An isoleucine on a β-strand is the landmark of this site on a HicB-like antitoxin domain-containing protein, offering a binder both a hydrophobic side chain and a backbone open to hydrogen bonding. The binder is a 115-residue nanobody. All structures and binding effects described here are computed predictions, and none has been measured.

Target sequence: MKKKDTYIFPAIVTTESDGITITFPDLEGCITCAYSDDEIMKVSKEALGLHLYGLETDEEIEGKELIPVPSKLNDLKLEKNQATTLVEVYMPVIRQVLDNKSVKKTVTIPNWLDVQAKKYEINFSQLLQESIRNLLQL

Starting nanobody: QVQLQESGGGLVQAGGSLRLSCAVSGITASRYNMYWYRQAPGKQRELVAIIFRGSRIYYADSAKGRFTISRDNTKNTVYLQMDNLKPEDTAVYYCNARDSFRGYWGQGTQVTVSS

Structure prediction before any mutation:
Amino acid sequence: MKKKDTYIFPAIVTTESDGITITFPDLEGCITCAYSDDEIMKVSKEALGLHLYGLETDEEIEGKELIPVPSKLNDLKLEKNQATTLVEVYMPVIRQVLDNKSVKKTVTIPNWLDVQAKKYEINFSQLLQESIRNLLQL
Amino acid sequence: QVQLQESGGGLVQAGGSLRLSCAVSGITASRYNMYWYRQAPGKQRELVAIIFRGSRIYYADSAKGRFTISRDNTKNTVYLQMDNLKPEDTAVYYCNARDSFRGYWGQGTQVTVSS
């Protein structure tokens, strides 16, 4: 399966009395919602990226189902309450977030440190990750 | 651990009704967009209904007027009430939760509508 770095698909933005529905005419079931105009691009990119990631990694259809060719804006038929916009996603960033599997690490610390850590509600996993990133300057 | 467990499927005669449940654990369902999908044998998975965080609802054309999606926040459960069922509604029904770049799927429940 050929994975592209960038995808651009048209979205249809439908304004209704109680919110905004965002659909992708080329991608069945890729639908999301916004409650204000300034959310539209953010939620559209999130929905598109997650949907395309699902198509790239679905074991049942892996390598067999092609990501469709995007429709042209001129070919879209819009109702009166609809507009269209192009939505671009950069998949390497999305893949990095979604492919980043957590592993379990078992560590032992002195009991007195565990008591103090619980008293201050320390998140061991987050602290460990921050420490590794700082040490490695990442 | 996040878990979505569908239930309520079964065999029903055309014109009948079923209520599907999606019991959610490990996340708060009201903070997620909650989707129902279905997949019939040999067909692509298709959207049925969505209840968005903020409680806005969307229905696919095949579901409008016959299906009702709802959420019970005290039980952390999403429902799909299916009325006036037709043989073409026969499929495995899946619950899906989405927020930002996080997505979780249930295992599915079989719905079979006999003529």

Residues are numbered sequentially along each chain, not by an antibody scheme. The landmark is target I31. Binder L47, I50 and Y58 rest against it, while binder Y35 hydrogen-bonds to its backbone. In CDR2, F52 covers target T32 and C33, and R56 forms salt bridges with target E16 and D18. CDR3 reaches the helical surface around target E46, L50 and I94. Each variant is made from the running best, initially this starting design.

Is the Y35→K variant predicted to bind less well than the running best?

Result: Yes, far weaker binding is predicted. This CDR1 tyrosine hydrogen-bonds to the backbone of target I31, and with lysine the nanobody cannot be placed confidently. A flexible, charged chain is probably a poor substitute for an aromatic ring beside a hydrophobic residue.

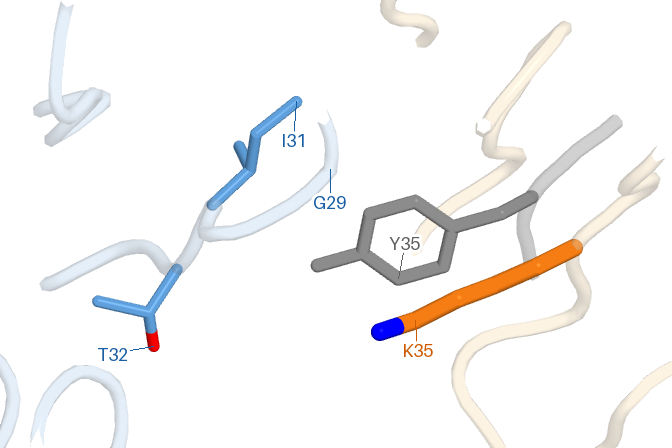
Binder Y35→K near target G29, I31 and T32, with the old side chain in gray, the new one in orange and target residues in blue. The close-ups each come from a single predicted structure, whose polar contacts are dashed; some don't hold up in repeat predictions, and the text doesn't count them.

Is the R98→P variant likely to gain or lose affinity?

Result: It is likely to lose a great deal. R98 in CDR3 lies against target L50, presumably through the hydrocarbon part of its long side chain. The proline variant has no reliable bound arrangement. Proline lacks that reach and may also distort the loop's backbone.

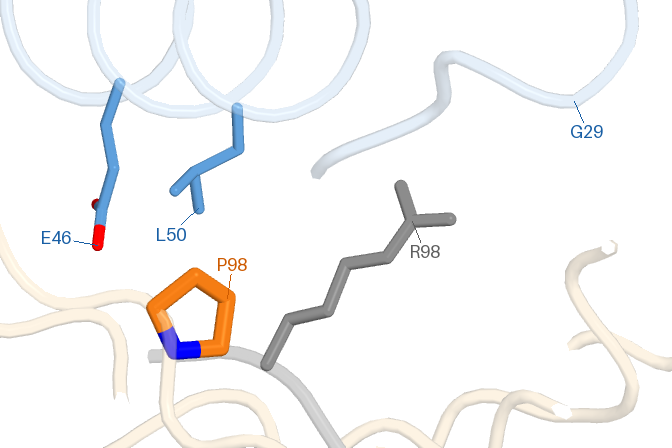
Binder R98→P with target G29, E46 and L50.

After F101→E, how well is the nanobody expected to bind?

Result: Probably less well than before. F101 in CDR3 sits against target E46 and I94, whereas glutamate leaves the binding geometry uncertain. The swap plausibly costs hydrophobic contact while bringing a negative charge toward an acidic residue.

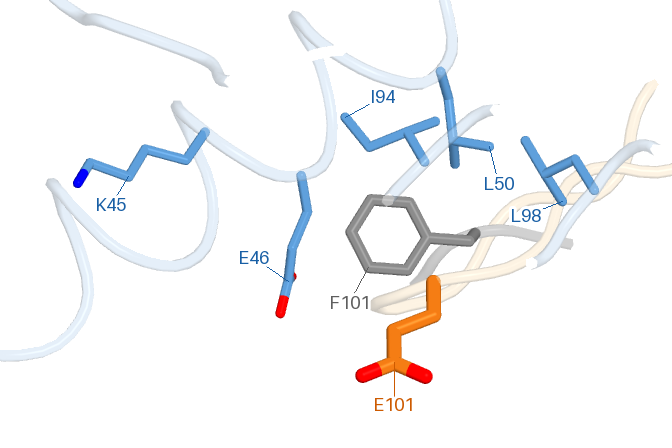
Binder F101→E with target K45, E46, L50, I94 and L98.

Does F101→Q raise, lower or preserve predicted binding?

Result: It lowers predicted binding. Glutamine meets target L138 instead of E46 and I94, and binder R56 loses its contact with target C33. Since a neutral polar residue also fares poorly here, the position seems to prefer a hydrophobic one.

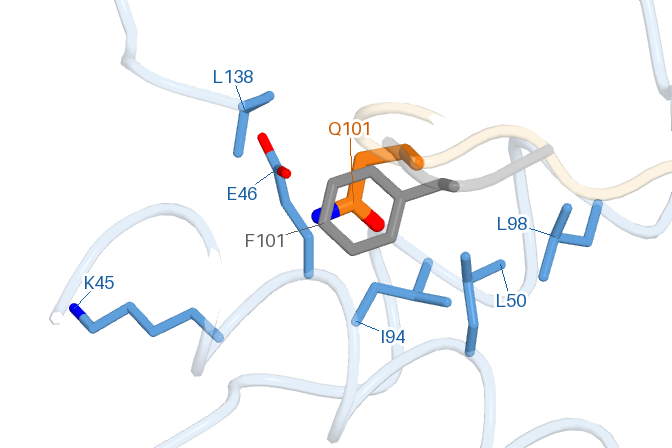
Binder F101→Q with target K45, E46, L50, I94, L98 and L138.

Is Y35→F expected to weaken binding relative to the running best?

Result: Yes, weaker binding is expected. Without the hydroxyl, the hydrogen bond to the backbone of target I31 disappears and the ring only grazes that residue. Binder R56 also slips off target C33. An aromatic ring alone apparently cannot do the tyrosine's job.

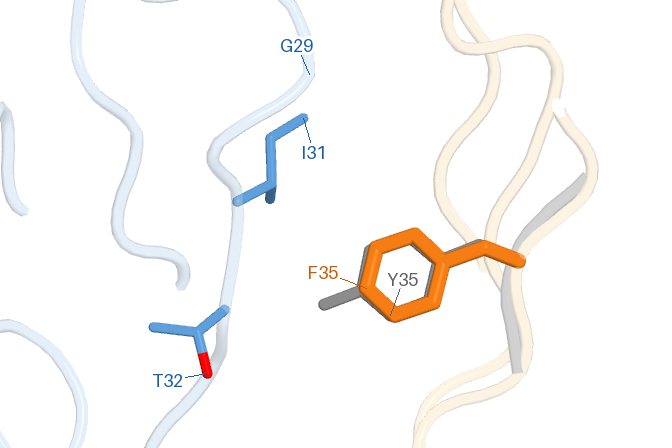
Binder Y35→F with target G29, I31 and T32.

Is affinity likely to rise or fall in the R53→V variant?

Result: It is likely to fall. This CDR2 position keeps its backbone hydrogen bond to target Y35, so the local contact does not explain the loss. Farther away, binder F101 leaves target E46 and I94, and binder E46 approaches the like-charged target E28. Those changes may contribute.

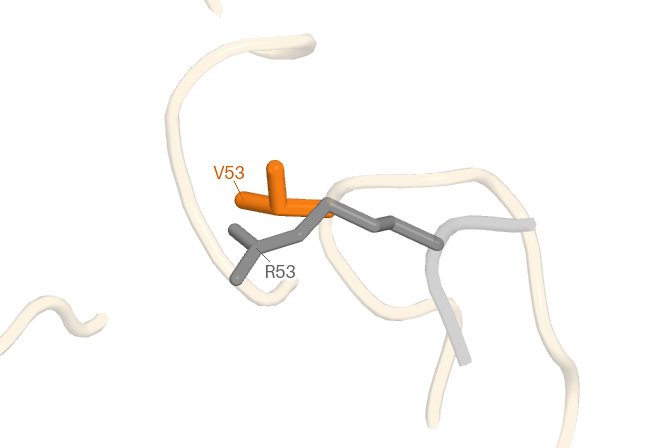
Binder R53→V, with no target residue close enough to be drawn.

With S100→G in place, how well is the nanobody predicted to bind?

Result: Probably better than before, and this variant becomes the running best. Serine only brushes target E46 and L50, and glycine only brushes E46. Elsewhere, binder R53 gains a salt bridge with target E39 and binder F101 settles against target L50, although binder Y35 and L47 lose their contacts with target I31. Glycine's small size and flexibility may let CDR3 seat its other residues better.

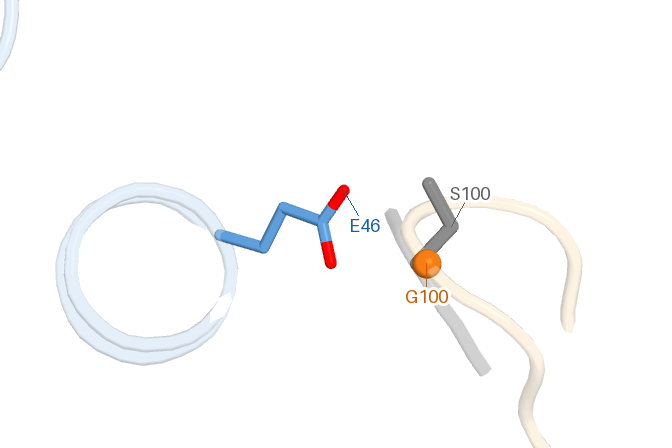
Binder S100→G beside target E46.

Is R98→T predicted to raise, lower or preserve binding?

Result: It is predicted to lower binding sharply. Arginine leans on target L50, while the threonine variant yields no trustworthy placement on the target. Threonine does not constrain the backbone as proline does, so the shared problem may be the loss of arginine's length or charge.

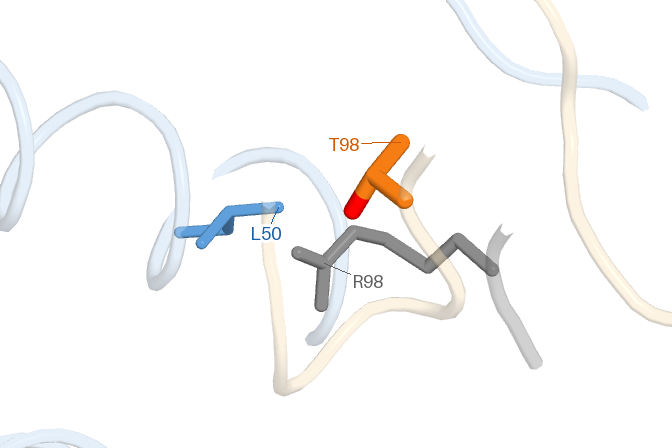
Binder R98→T beside target L50.

Is weaker binding predicted for the S55→L variant than for the running best?

Result: Yes, weaker binding is predicted. Serine and leucine alike make only glancing contact with target Y35. Meanwhile binder R53 loses both its backbone hydrogen bond to that tyrosine and its salt bridge with target E39. The added bulk seems to unsettle CDR2 without finding a surface to cover.

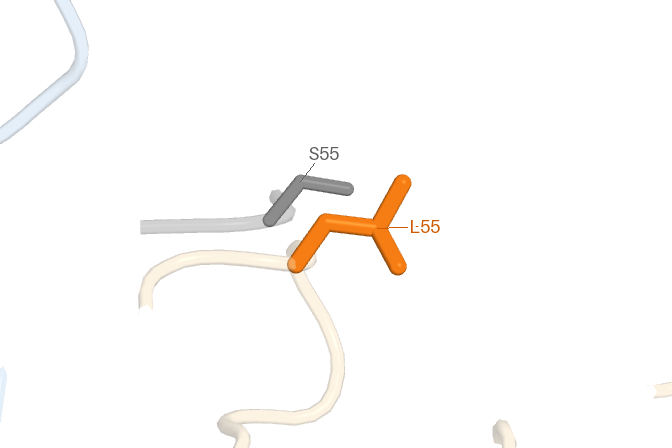
Binder S55→L, with no target residue near enough to be shown.

Is the F52→L variant likely to gain or lose affinity for the target?

Result: It is likely to lose heavily. Phenylalanine lies across target T32 and C33, whereas leucine scarcely reaches C33. The nanobody shifts, binder R53 loses its links to target Y35 and E39, and binder R56 loses its hydrogen bond to the backbone of target I20. The broad, flat ring probably helps position CDR2 on the strand.

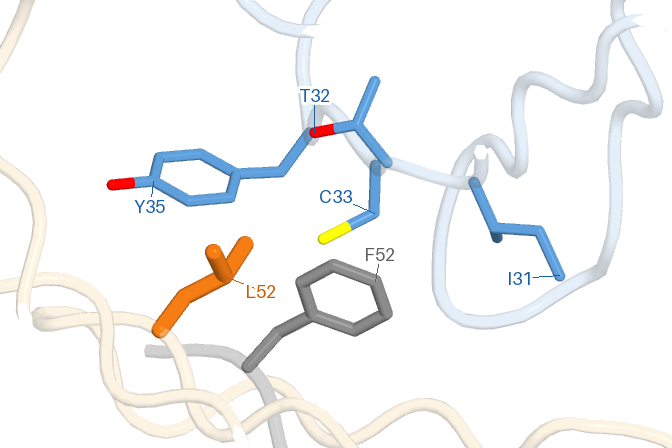
Binder F52→L with target I31, T32, C33 and Y35.

After F101→Q, now alongside G100, how well is the nanobody expected to bind?

Result: Probably less well than the running best. Here phenylalanine nestles among target E46, L50, I94 and L98, while glutamine merely skims the patch. The nanobody shifts, regaining contacts with target G29 and I31 but losing the hydrogen bond from binder R53 to target Y35. A polar amide again seems ill suited to this largely hydrophobic surface.

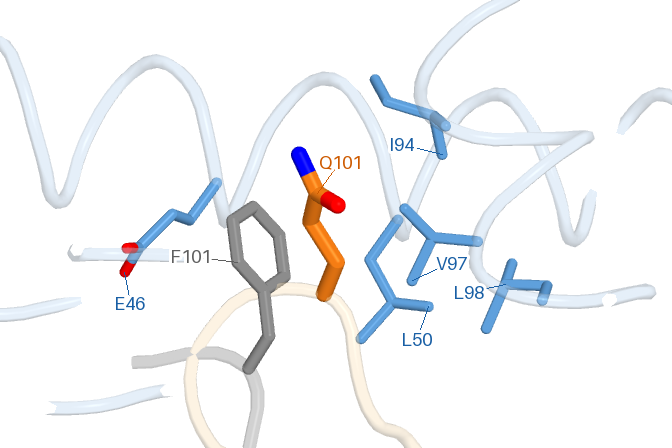
Binder F101→Q with target E46, L50, I94, V97 and L98.

Does I50→L raise, lower or preserve modelled binding?

Result: It lowers modelled binding greatly. Both isomers rest on target I31, and the variant even gains some contacts elsewhere, but binder R53 loses its hydrogen bond to target Y35 and its salt bridge with target E39. The different branching may alter how CDR2 sits, though the contacts do not fully explain so large a drop.

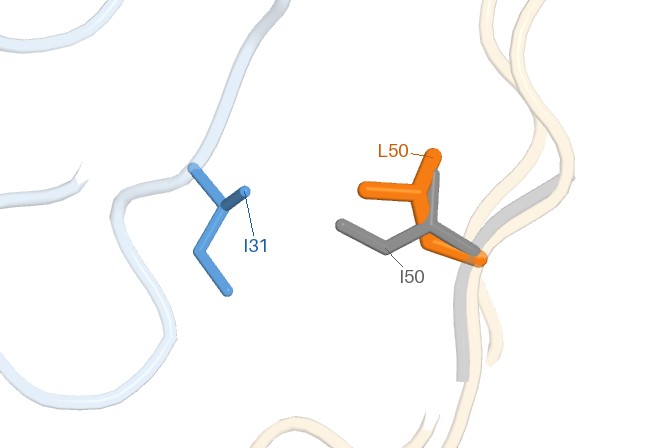
Binder I50→L beside target I31, with the old binder laid onto the new pose.

Is the G54→L variant predicted to bind less well than the running best?

Result: No, better binding is predicted, and the swap is carried forward with S100→G. Glycine hardly meets target Y35, whereas leucine presses against it, plausibly burying part of the aromatic ring. Binder Y35 also recovers its hydrogen bond to target I31, and Q39 in the binder's framework hydrogen-bonds to target D58 and touches E60. Unlike leucine at neighboring position 55, this one finds a partner.

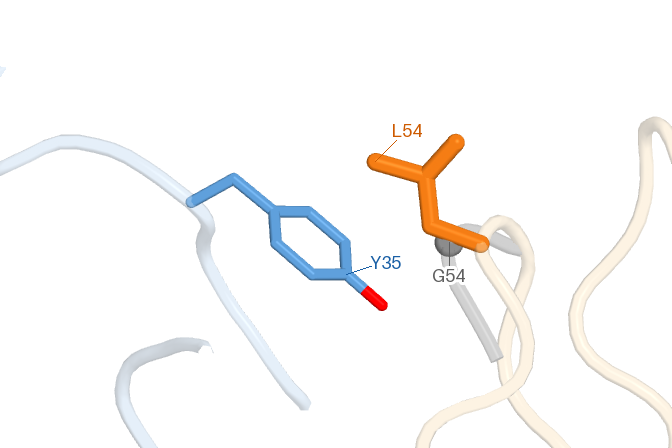
Binder G54→L beside target Y35.

Is a gain or a loss of affinity more likely for F101→L?

Result: A gain is likely, and the swap joins the running best. Just before this change, phenylalanine contacts target K45, E46 and I94. Leucine keeps E46 and I94 and trades K45 for L50 and V97, while binder Q44 comes to rest on target L55. Leucine remains hydrophobic, unlike glutamate or glutamine, and its compact shape may fit this helical surface better than a ring does.

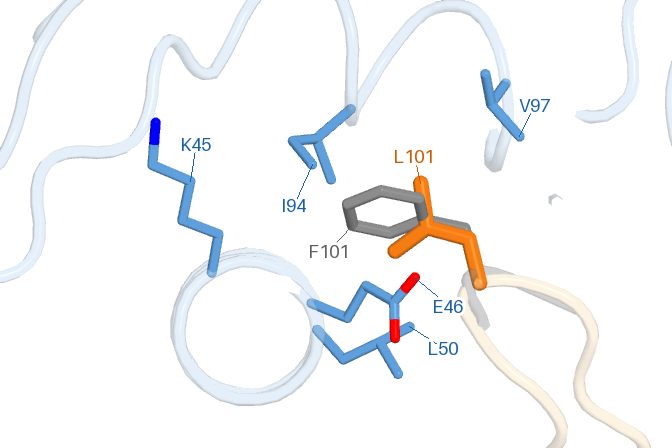
Binder F101→L with target K45, E46, L50, I94 and V97.

After G100→N, how strong is binding predicted to be?

Result: Probably far weaker than before. Glycine makes only faint contact with target E46 and L50, whereas asparagine hydrogen-bonds to target K42 and lies against E46. However, binder Q39 loses its hydrogen bond to target D58, and binder Q44 leaves target L55. With glycine also outperforming serine, a side chain here may hinder the overall fit even when it makes contacts of its own.

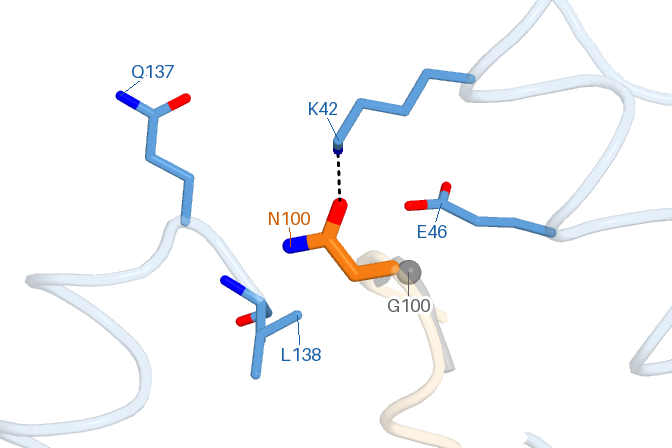
Binder G100→N with target K42, E46, Q137 and L138.

Is Y58→W expected to raise, lower or preserve binding?

Result: It is expected to lower it. Either ring rests on target I31, but with tryptophan the hydrogen bonds from binder Y35, Q39 and G42 to target I31, D58 and E60, respectively, are lost. The larger ring may nudge the nanobody out of alignment.

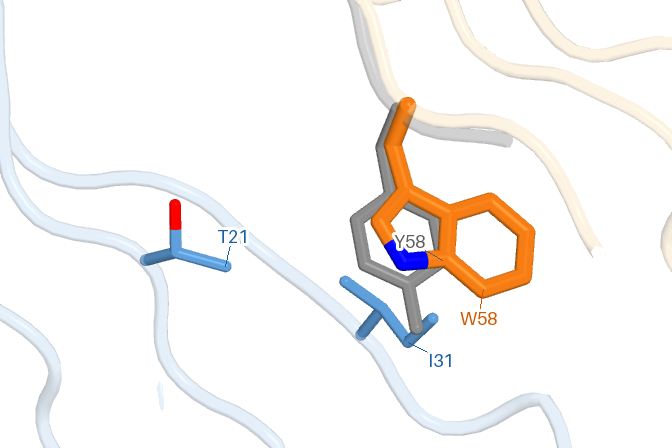
Binder Y58→W with target T21 and I31.

Is T28→K expected to leave binding weaker than in the running best?

Result: Yes, weaker binding is expected. Neither residue at this CDR1 position makes a lasting contact with the target. Even so, binder Y35 loses its hydrogen bond to target I31, binder R53 its salt bridge with target E39, and binder R102 its contact with target R133. The effect appears indirect, and the contacts do not reveal its cause.

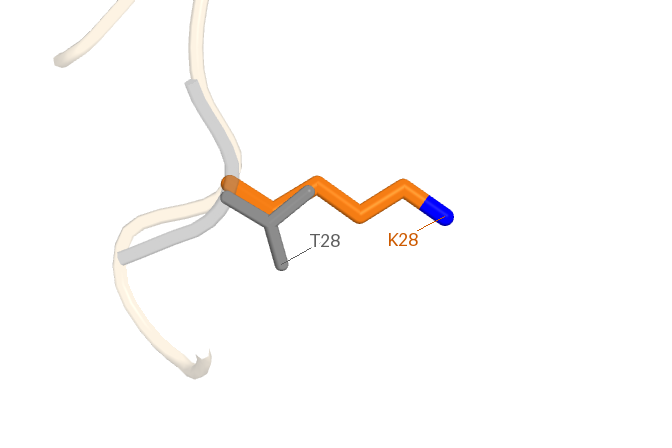
Binder T28→K, with no target residue close enough to appear.

Is R53→V, made in the current running best, likely to gain or lose affinity?

Result: It is likely to lose affinity. Arginine now lies against target Y35, hydrogen-bonds to it through the binder backbone and forms a salt bridge with target E39. Valine holds no consistent contact, and binder Y35 loses its hydrogen bond to target I31. Valine also fared worse before that salt bridge appeared, so arginine's length or backbone preferences may matter along with its charge.

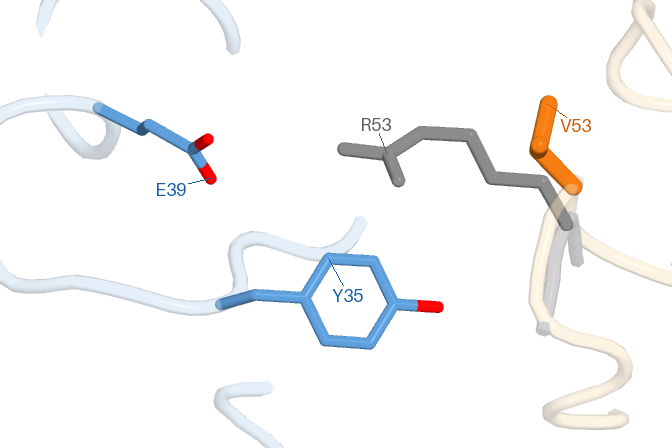
Binder R53→V with target Y35 and E39.

The best design overall carries G54→L + S100→G + F101→L. It is predicted to bind far better than the starting nanobody, and its interface is modelled with confidence.

Final nanobody: QVQLQESGGGLVQAGGSLRLSCAVSGITASRYNMYWYRQAPGKQRELVAIIFRLSRIYYADSAKGRFTISRDNTKNTVYLQMDNLKPEDTAVYYCNARDGLRGYWGQGTQVTVSS

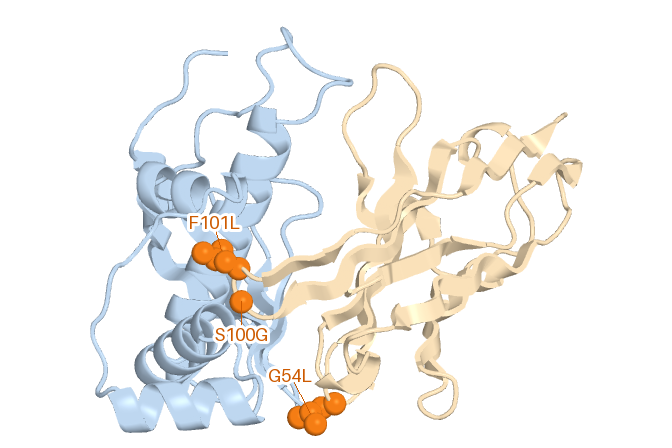
The whole final complex, with the target in pale blue, the binder in pale orange and the side chains that differ from the start as orange spheres.

Along the target strand from I31 to C33, the predictions favor closely matched shapes: binder Y35 with its hydroxyl, β-branched I50, aromatic F52, and tyrosine rather than tryptophan at 58. Nearby, they favor leucine at binder position 54 to cover target Y35 and arginine at 53 to reach target E39. Binder R56 pairs with target E16 and D18, and framework residues Q39, G42 and Q44 extend the interface toward target L55, D58, E60 and K64, though no variant tests these binder positions.

On the helical surface, the predictions favor arginine at binder position 98, glycine at 100 and leucine at 101, the last facing target L50, I94 and V97. They disfavor polar side chains at 101, serine or asparagine at 100, proline or threonine at 98, added bulk at 55 and lysine at 28. They also argue against treating similar side chains as interchangeable around target I31, where even changing binder I50 to leucine carries a large predicted cost.